The target is a transcriptional regulator from Gammaproteobacteria, possibly a single domain of it. Its binding site is made of helical surfaces and neighbouring loops, and the binder is a nanobody of 120 residues.

Target sequence: MRNSTASQKKQSKGSSGNWHRADIVAALHKRGLTLASLSRSHGLAPRTLNNALERHYPRAERIIAGALDTIPETLWPERYELKTGQKSK

Starting nanobody: QVQLVESGGGMVQPGGSLRLSCAASGFTDEVILSSWVRRAPGKGPEWVSTIFHRSGIPDYADSVKGRFTISRDNAKNTLYLQMNSLKPEDTALYYCAKLVGSDSEAFDYWGQGTQVTVSS

Co-folded model of the target and the binder:
Amino acid sequence: MRNSTASQKKQSKGSSGNWHRADIVAALHKRGLTLASLSRSHGLAPRTLNNALERHYPRAERIIAGALDTIPETLWPERYELKTGQKSK
Amino acid sequence: QVQLVESGGGMVQPGGSLRLSCAASGFTDEVILSSWVRRAPGKGPEWVSTIFHRSGIPDYADSVKGRFTISRDNAKNTLYLQMNSLKPEDTALYYCAKLVGSDSEAFDYWGQGTQVTVSS
């Protein structure tokens, strides 16, 4: 229990750093989820959501973040903080 | 036994409305999200909408945003899709899907689908 909290503390402090992809995958696994399972439940090819780990992909980011009960800005602050004054297209 | 049963499909004229239902039973683990996915003739699956159960936040494909509304009734254990301003391109078999997470693995469950046909 406490080891999980310490790991999340690094991620949940979400100041200027994106979560590492390994931490996102681990958080999903702790809930019994995988990127593949999230892809299947959205009618997507099994690796479609993996693209959000590599680059800005707003739809995939919303799916992943929603599954973790958070918002994309928490997981990938660098992808969103630079654009807070503009609407995403 | 987990069951998902869609209903509410039918034939409707362009501009019309339908409300799809997905009645769920038999779930013993927490449902994380529910989705509507459709398959038009000769096409692969197309995501329509998702609702995340804890937050209640909905999300929609661009093609349906503003016309479709996803919602849940927890008391009836039923997922809904209100479809307004229907267009011929909305013609498809609509499936509900639910994603359940457990300590050991994720399970996605699917209904049989309900047909929506939009034609003049």
């Amino acid at each position: 229990m406490r080891n999980s909290t310490a790991s999340q503390k690094k991620q949940s402090k979400g100041s200027s750093g994106n979560w590492h992809r390994a931490d996102i995958v681990a958080a999903l696994h702790k809930r019994g989820l995988t990127l593949a399972s999230l892809s299947r439940s959205h009618g997507l090819a099994p690796r479609t959501l993996n693209n959000a780990l590599e680059r800005h992909y707003p739809r995939a980011e919303r799916i992943i973040a929603g599954a973790l009960d958070t918002i994309p800005e928490t997981l990938w602050p660098e992808r969103y903080e630079l654009k807070t004054g503009q609407k995403s297209k | 036994q987990v069951q998902l049963v869609e209903s509410g499909g039918g034939m409707v004229q362009p501009g019309g409305s339908l409300r799809l239902s997905c009645a769920a039973s038999g779930f013993t683990d927490e449902v994380i999200l529910s989705s509507w996915v459709r398959r038009a003739p000769g096409k692969g699956p197309e995501w329509v909408s998702t609702i995340f159960h804890r937050s209640g936040i909905p999300d929609y494909a661009d093609s349906v945003k503003g016309r479709f509304t996803i919602s849940r009734d927890n008391a009836k254990n039923t997922l809904y899709l209100q479809m307004n301003s229907l267009k011929p391109e909305d013609t498809a078999l609509y499936y509900c899907a639910k994603l359940v997470g457990s300590d050991s693995e994720a399970f996605d469950y699917w209904g049989q689908g309900t047909q929506v046909t939009v034609s003049s």

Numbering runs sequentially along each chain, without an antibody scheme. One part of the site spans target R31 to G43, including L33, R40, S41 and H42. The other spans target R59 to D69, where I63, G66 and A67 form a nonpolar patch between charged residues. All structures and binding changes here are computed predictions, not measurements.

## Variant 1: G101N

Is G101N, in CDR3, tolerated without loss of predicted affinity?

Result: No, predicted affinity drops. Binder G101 only grazes target R31, G32 and L33, and with asparagine the nanobody has no reliable placement. Glycine may supply a backbone shape or a clearance that asparagine cannot. The starting design remains the running best.

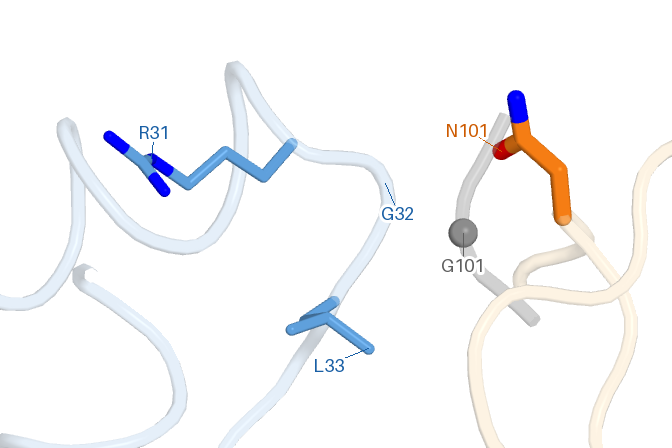
G101N beside target R31, G32 and L33, with the old residue in gray, the new side chain in orange and target residues in blue. Throughout, dashed lines are the polar contacts of just the one model drawn; some don't hold up in repeat predictions, and the text doesn't count them.

## Variant 2: D108Y

What is the expected binding outcome of D108Y, in CDR3, relative to the running best?

Result: Likely much impaired. Binder D108 lies against target R40 and forms a salt bridge with it, whereas tyrosine gives no dependable complex. The lost charge, the bulky ring or both could be responsible.

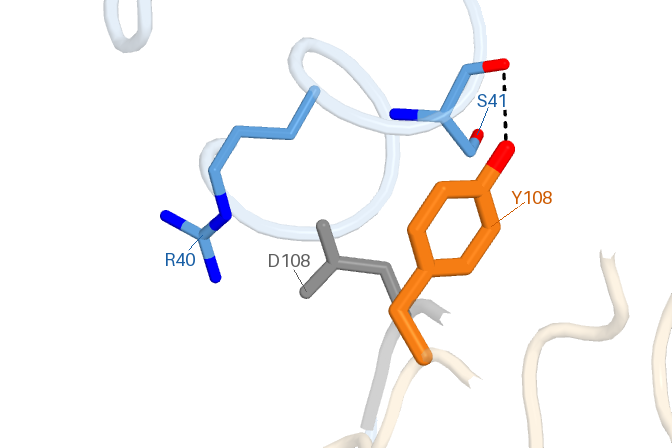
D108Y with target R40 and S41.

## Variant 3: F52W

Should you expect F52W, in CDR2, to leave binding intact, or change it?

Result: Expect it to stay about the same. Binder F52 covers target I63, G66 and A67. Tryptophan keeps those contacts and also reaches target L38 and H42, but binder V37 loses its contact with H42. The gain and loss may cancel, and phenylalanine is kept.

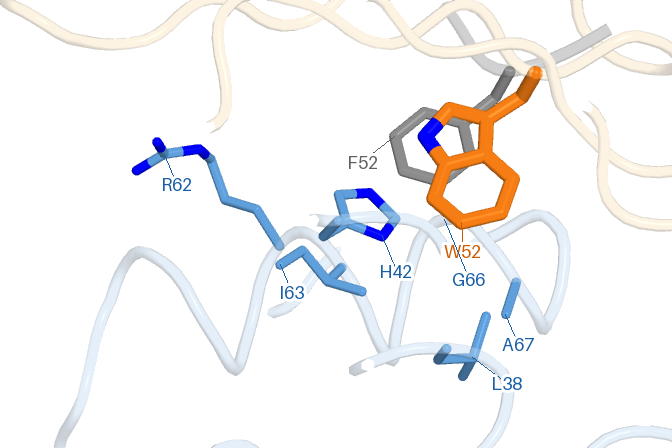
F52W among target L38, H42, R62, I63, G66 and A67.

## Variant 4: R54H

Does R54H, in CDR2, undermine what the running best already does well?

Result: Yes, it severely undermines predicted binding. Binder R54 forms a salt bridge with target D69, despite sitting near the like charge of target R31. With histidine, the binding mode becomes uncertain. Being shorter and mostly neutral, histidine probably cannot maintain that pairing.

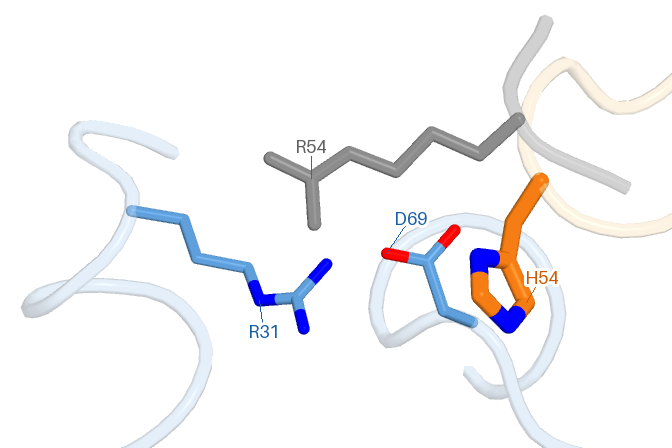
R54H, laid onto the earlier design's pose, with target R31 and D69.

## Variant 5: D108Q

Is the D108Q variant predicted to bind less well than the running best?

Result: Yes, it is modelled as a weaker binder. Glutamine is polar but cannot replace aspartate's salt bridge to target R40, and no trustworthy arrangement emerges. It may give up the charge without offering anything in return.

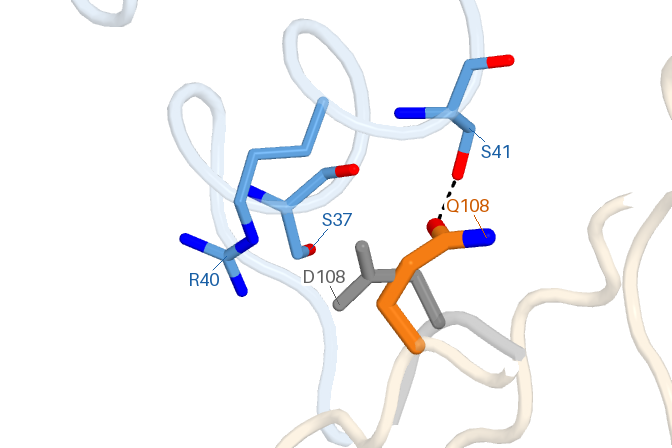
D108Q with target S37, R40 and S41.

## Variant 6: F52Y and E105Y

Are F52Y in CDR2 and E105Y in CDR3 tolerated together?

Result: No, predicted affinity falls sharply. Beforehand, binder F52 rests on the nonpolar patch and binder E105 only brushes target G32; afterwards, the nanobody cannot be placed with confidence. A hydroxyl might be costly to bury on that patch, but neither mutation can be blamed alone.

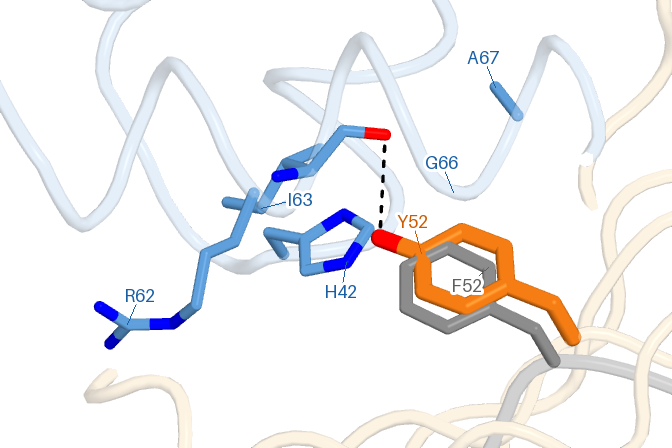
F52Y with target H42, R62, I63, G66 and A67.

## Variant 7: T50H

How is T50H, in CDR2, expected to compare with the running best?

Result: Binding is likely impaired. Binder T50 both touches target H42 and hydrogen bonds to it, while the variant has no well-defined placement. Binder L33, V37 and W47 also surround H42, so there may be too little room for another ring.

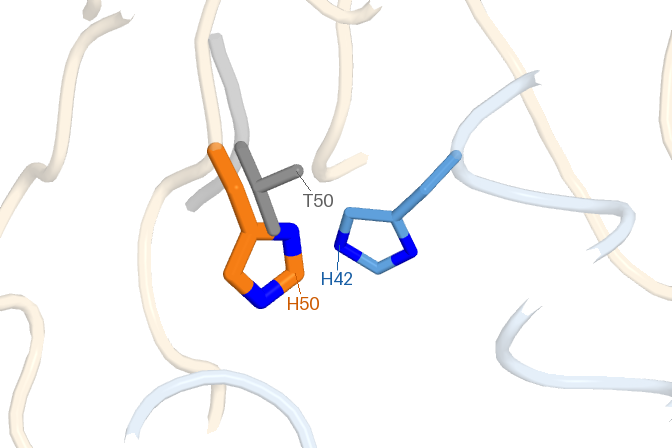
T50H, laid onto the earlier design's pose, with target H42.

## Variant 8: I32L

Should you expect I32L, in CDR1, to preserve binding or change it?

Result: Expect a large change for the worse. Binder I32 leans on target L33, and the leucine variant yields no convincing complex. The two side chains match in size and differ in where they branch. Shape may therefore matter, although the contacts do not explain so large a loss.

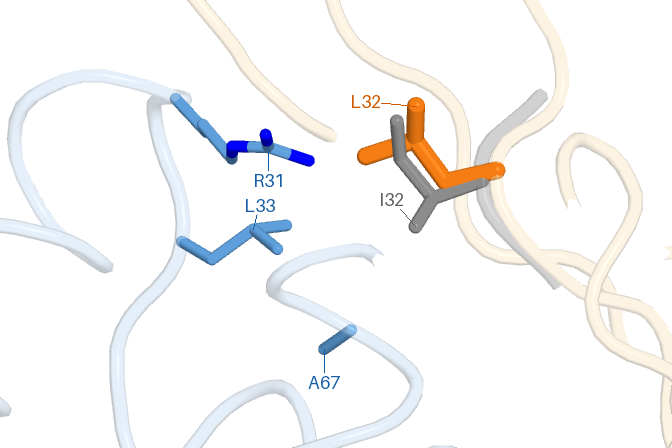
I32L, laid onto the earlier design's pose, with target R31, L33 and A67.

## Variant 9: V100I and E105Y

Do V100I and E105Y, both in CDR3, undermine the running best?

Result: Yes, predicted binding suffers greatly. Binder V100 and E105 make only glancing contact with target L33 and G32, respectively, yet changing them leaves the complex unresolved. E105Y also appears in variant 6, which makes it a suspect, but its effect is not isolated.

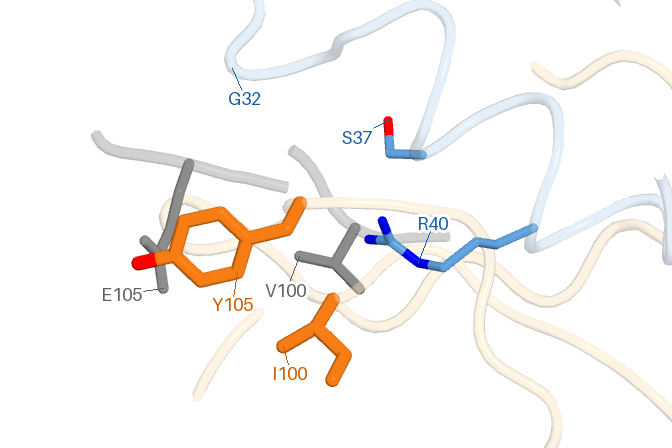
V100I and E105Y, laid onto the earlier design's pose, with target G32, S37 and R40.

## Variant 10: D108I

Is the D108I variant predicted to bind less well than the running best?

Result: No, it is predicted to bind better, and it becomes the running best. Isoleucine gives up the salt bridge but still lies against target R40, and it adds contacts with target S37 and S41.

Position 108 therefore does not require a charge. Tyrosine, glutamine and isoleucine all remove it, yet only isoleucine helps. A compact, branched hydrocarbon plausibly fits this helix face, including the nonpolar stem of the arginine, well enough to repay the loss.

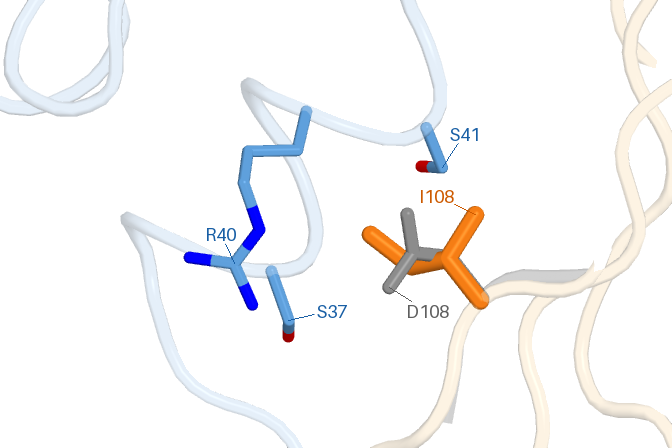
D108I with target S37, R40 and S41.

## Variant 11: L33I and S35I

Are the CDR1 mutations L33I and S35I tolerated without loss of predicted affinity?

Result: No, computed affinity is lower, and the pair is dropped. Binder L33 sits against target H42, whereas I33 only skims target L38, H42 and A67. Binder I35 touches target S41 but lacks serine's hydrogen bond to that residue's backbone. Either loss could account for the decline.

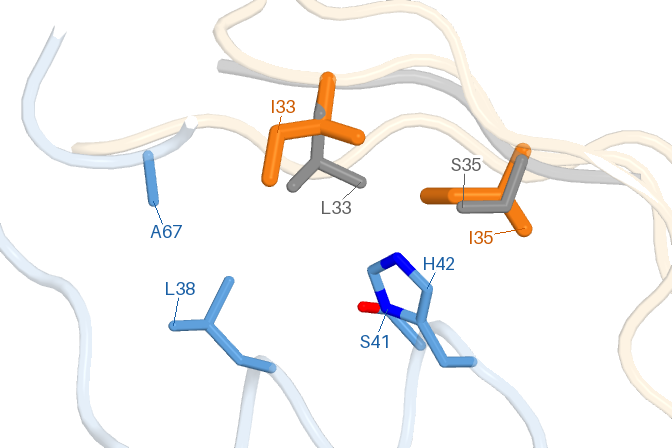
L33I and S35I with target L38, S41, H42 and A67.

## Variant 12: I57K

What binding outcome is expected for I57K, in CDR2?

Result: Likely comparable to the running best. Binder I57 has no consistent contact with the target, and lysine only just reaches target T70 and I71. The position seems too peripheral for this swap to matter, and isoleucine stays.

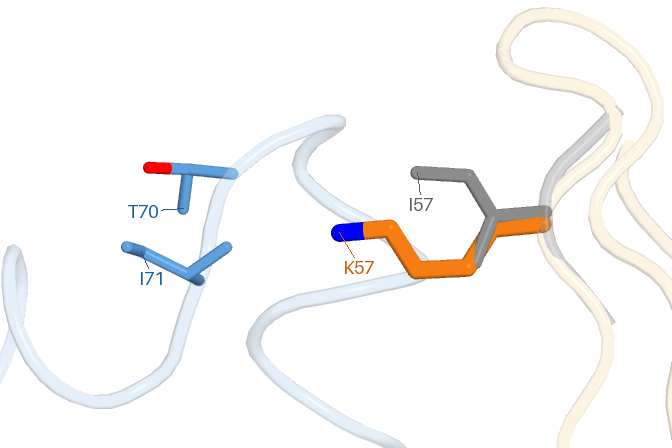
I57K with target T70 and I71.

## Variant 13: S35G

Should you expect S35G to leave binding intact, or change it?

Result: Expect it to become much worse. Glycine removes the hydroxyl that bonds to the backbone of target S41, and the nanobody finds no settled position. The missing bond, an empty space and a more flexible backbone could all contribute.

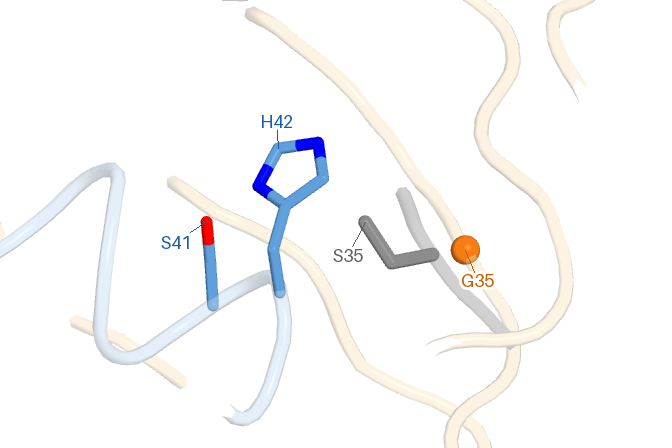
S35G with target S41 and H42.

## Variant 14: R54K and D59L

Do R54K and D59L, both in CDR2, undermine what the running best does well?

Result: Yes, they weaken predicted binding. In the running best, binder R54 rests against target D69, which lysine hardly reaches. Leucine at binder position 59 contacts target R62 and I63 but forfeits aspartate's salt bridge to R62. Binder I108 also loses touch with target S37. How the cost divides between the two mutations is unknown.

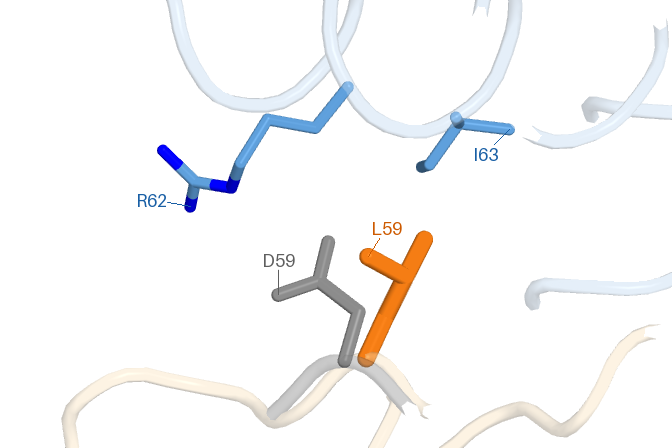
D59L with target R62 and I63.

## Variant 15: S35T

Is the S35T variant predicted to bind less well than the running best?

Result: No, modelled binding improves, and S35T joins D108I in the running best. Threonine keeps serine's hydrogen bond to the backbone of target S41 and adds packing against target H42.

Glycine and isoleucine both lack the hydroxyl, and both appear in poorer variants, though isoleucine comes with a second mutation. This suggests that a little extra bulk helps here as long as the hydrogen bond survives.

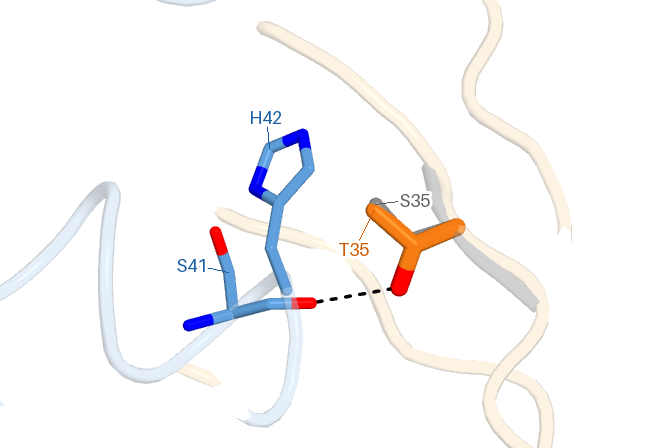
S35T with target S41 and H42.

## Variant 16: S55T and A106P

Are S55T in CDR2 and A106P in CDR3 tolerated together?

Result: Yes, and predicted affinity even improves, so both are carried forward. Binder T55 settles against target D69, which serine only grazes. Binder P106 has no backbone NH and loses alanine's backbone hydrogen bond with target G32, but it keeps contact with target L33 and adds T34 and S37. Proline may also stiffen the loop. The gain could come from either mutation or from both.

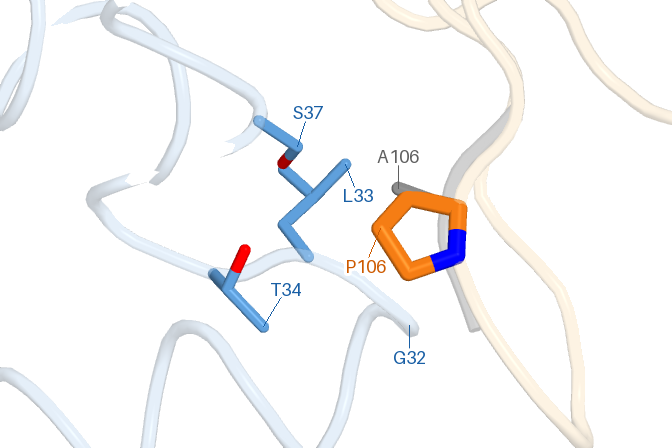
A106P with target G32, L33, T34 and S37.

## Variant 17: F52N

What is the expected binding outcome of F52N relative to the running best?

Result: Likely severely impaired. The ring covering target I63, G66 and A67 gives way to a small polar amide, and no reliable complex is predicted. Since tryptophan is tolerated, this patch appears to need a large, mostly nonpolar partner.

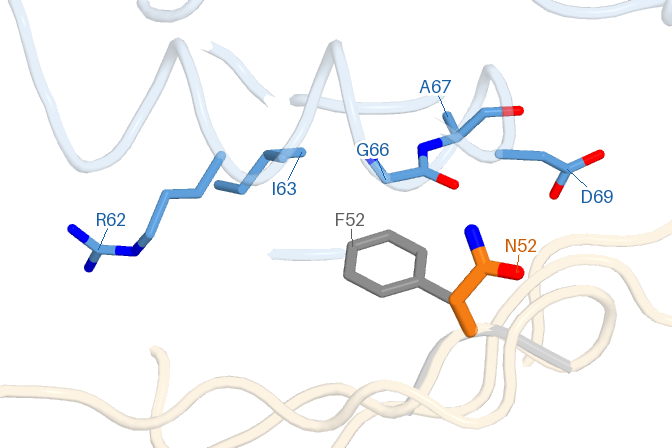
F52N, laid onto the earlier design's pose, with target R62, I63, G66, A67 and D69.

## Variant 18: P106N

Should you expect P106N to preserve binding or change it?

Result: Expect a change for the worse, so proline stays. Asparagine hydrogen bonds to target S37 and to the backbone of target G32. It still lies against S37 but loses proline's contacts with target L33 and T34. The new bonds may merely replace bonds to water, and so be worth less than proline's packing and rigidity.

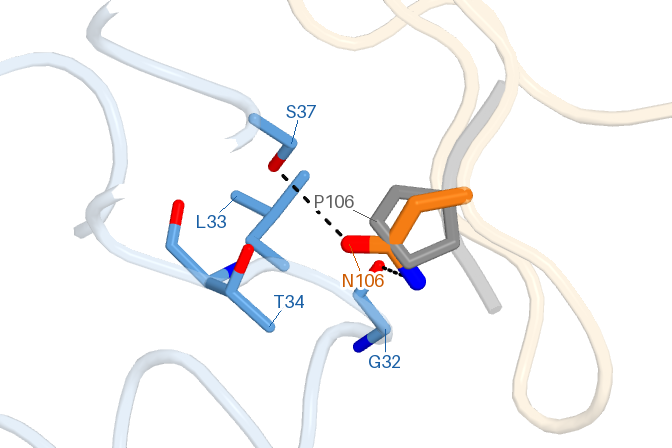
P106N with target G32, L33, T34 and S37.

## The final design

The best design overall is variant 16, which carries S35T, S55T, A106P and D108I. It is predicted to bind far better than the starting nanobody, and its interface is modelled with confidence.

Final sequence: QVQLVESGGGMVQPGGSLRLSCAASGFTDEVILSTWVRRAPGKGPEWVSTIFHRTGIPDYADSVKGRFTISRDNAKNTLYLQMNSLKPEDTALYYCAKLVGSDSEPFIYWGQGTQVTVSS

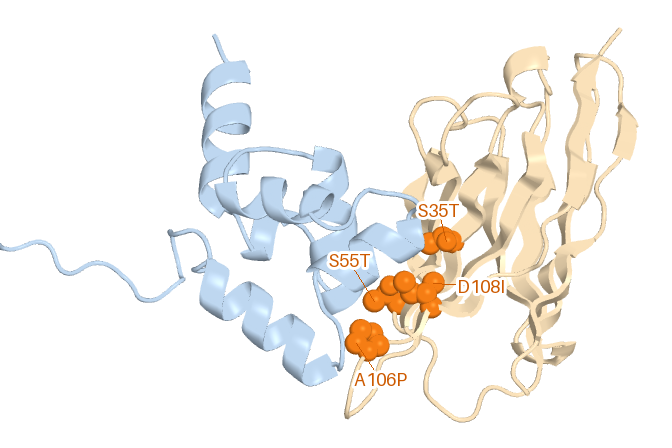
The final complex, with the target in pale blue, the binder in pale orange and the side chains that differ from the start as orange spheres.

## What this target wants

The predictions favor a binder that closely surrounds target H42. Binder L33, V37 and W47 supply nonpolar surface there, while small hydroxyl side chains supply hydrogen bonds, from T50 to H42 itself and from T35 to the backbone of target S41.

Along target L33 to S41, they favor aliphatic side chains: binder I32, L99, P106 and I108. On the other part of the site, they favor phenylalanine or tryptophan at binder position 52, over target I63, G66 and A67. Complementary charges flank that ring, with binder D59 meeting target R62 and binder R54, alongside T55, meeting target D69.

The predictions disfavor glycine at binder position 35, histidine at 50 or 54, asparagine at 52, 101 or 106, tyrosine or glutamine at 108, and even leucine at 32. The paired mutations that include E105Y, S35I or D59L also fare poorly, without showing which member is at fault. Overall, the favored changes add close packing with compact side chains, while extra bulk or extra hydrogen bonds alone do not ensure a predicted gain.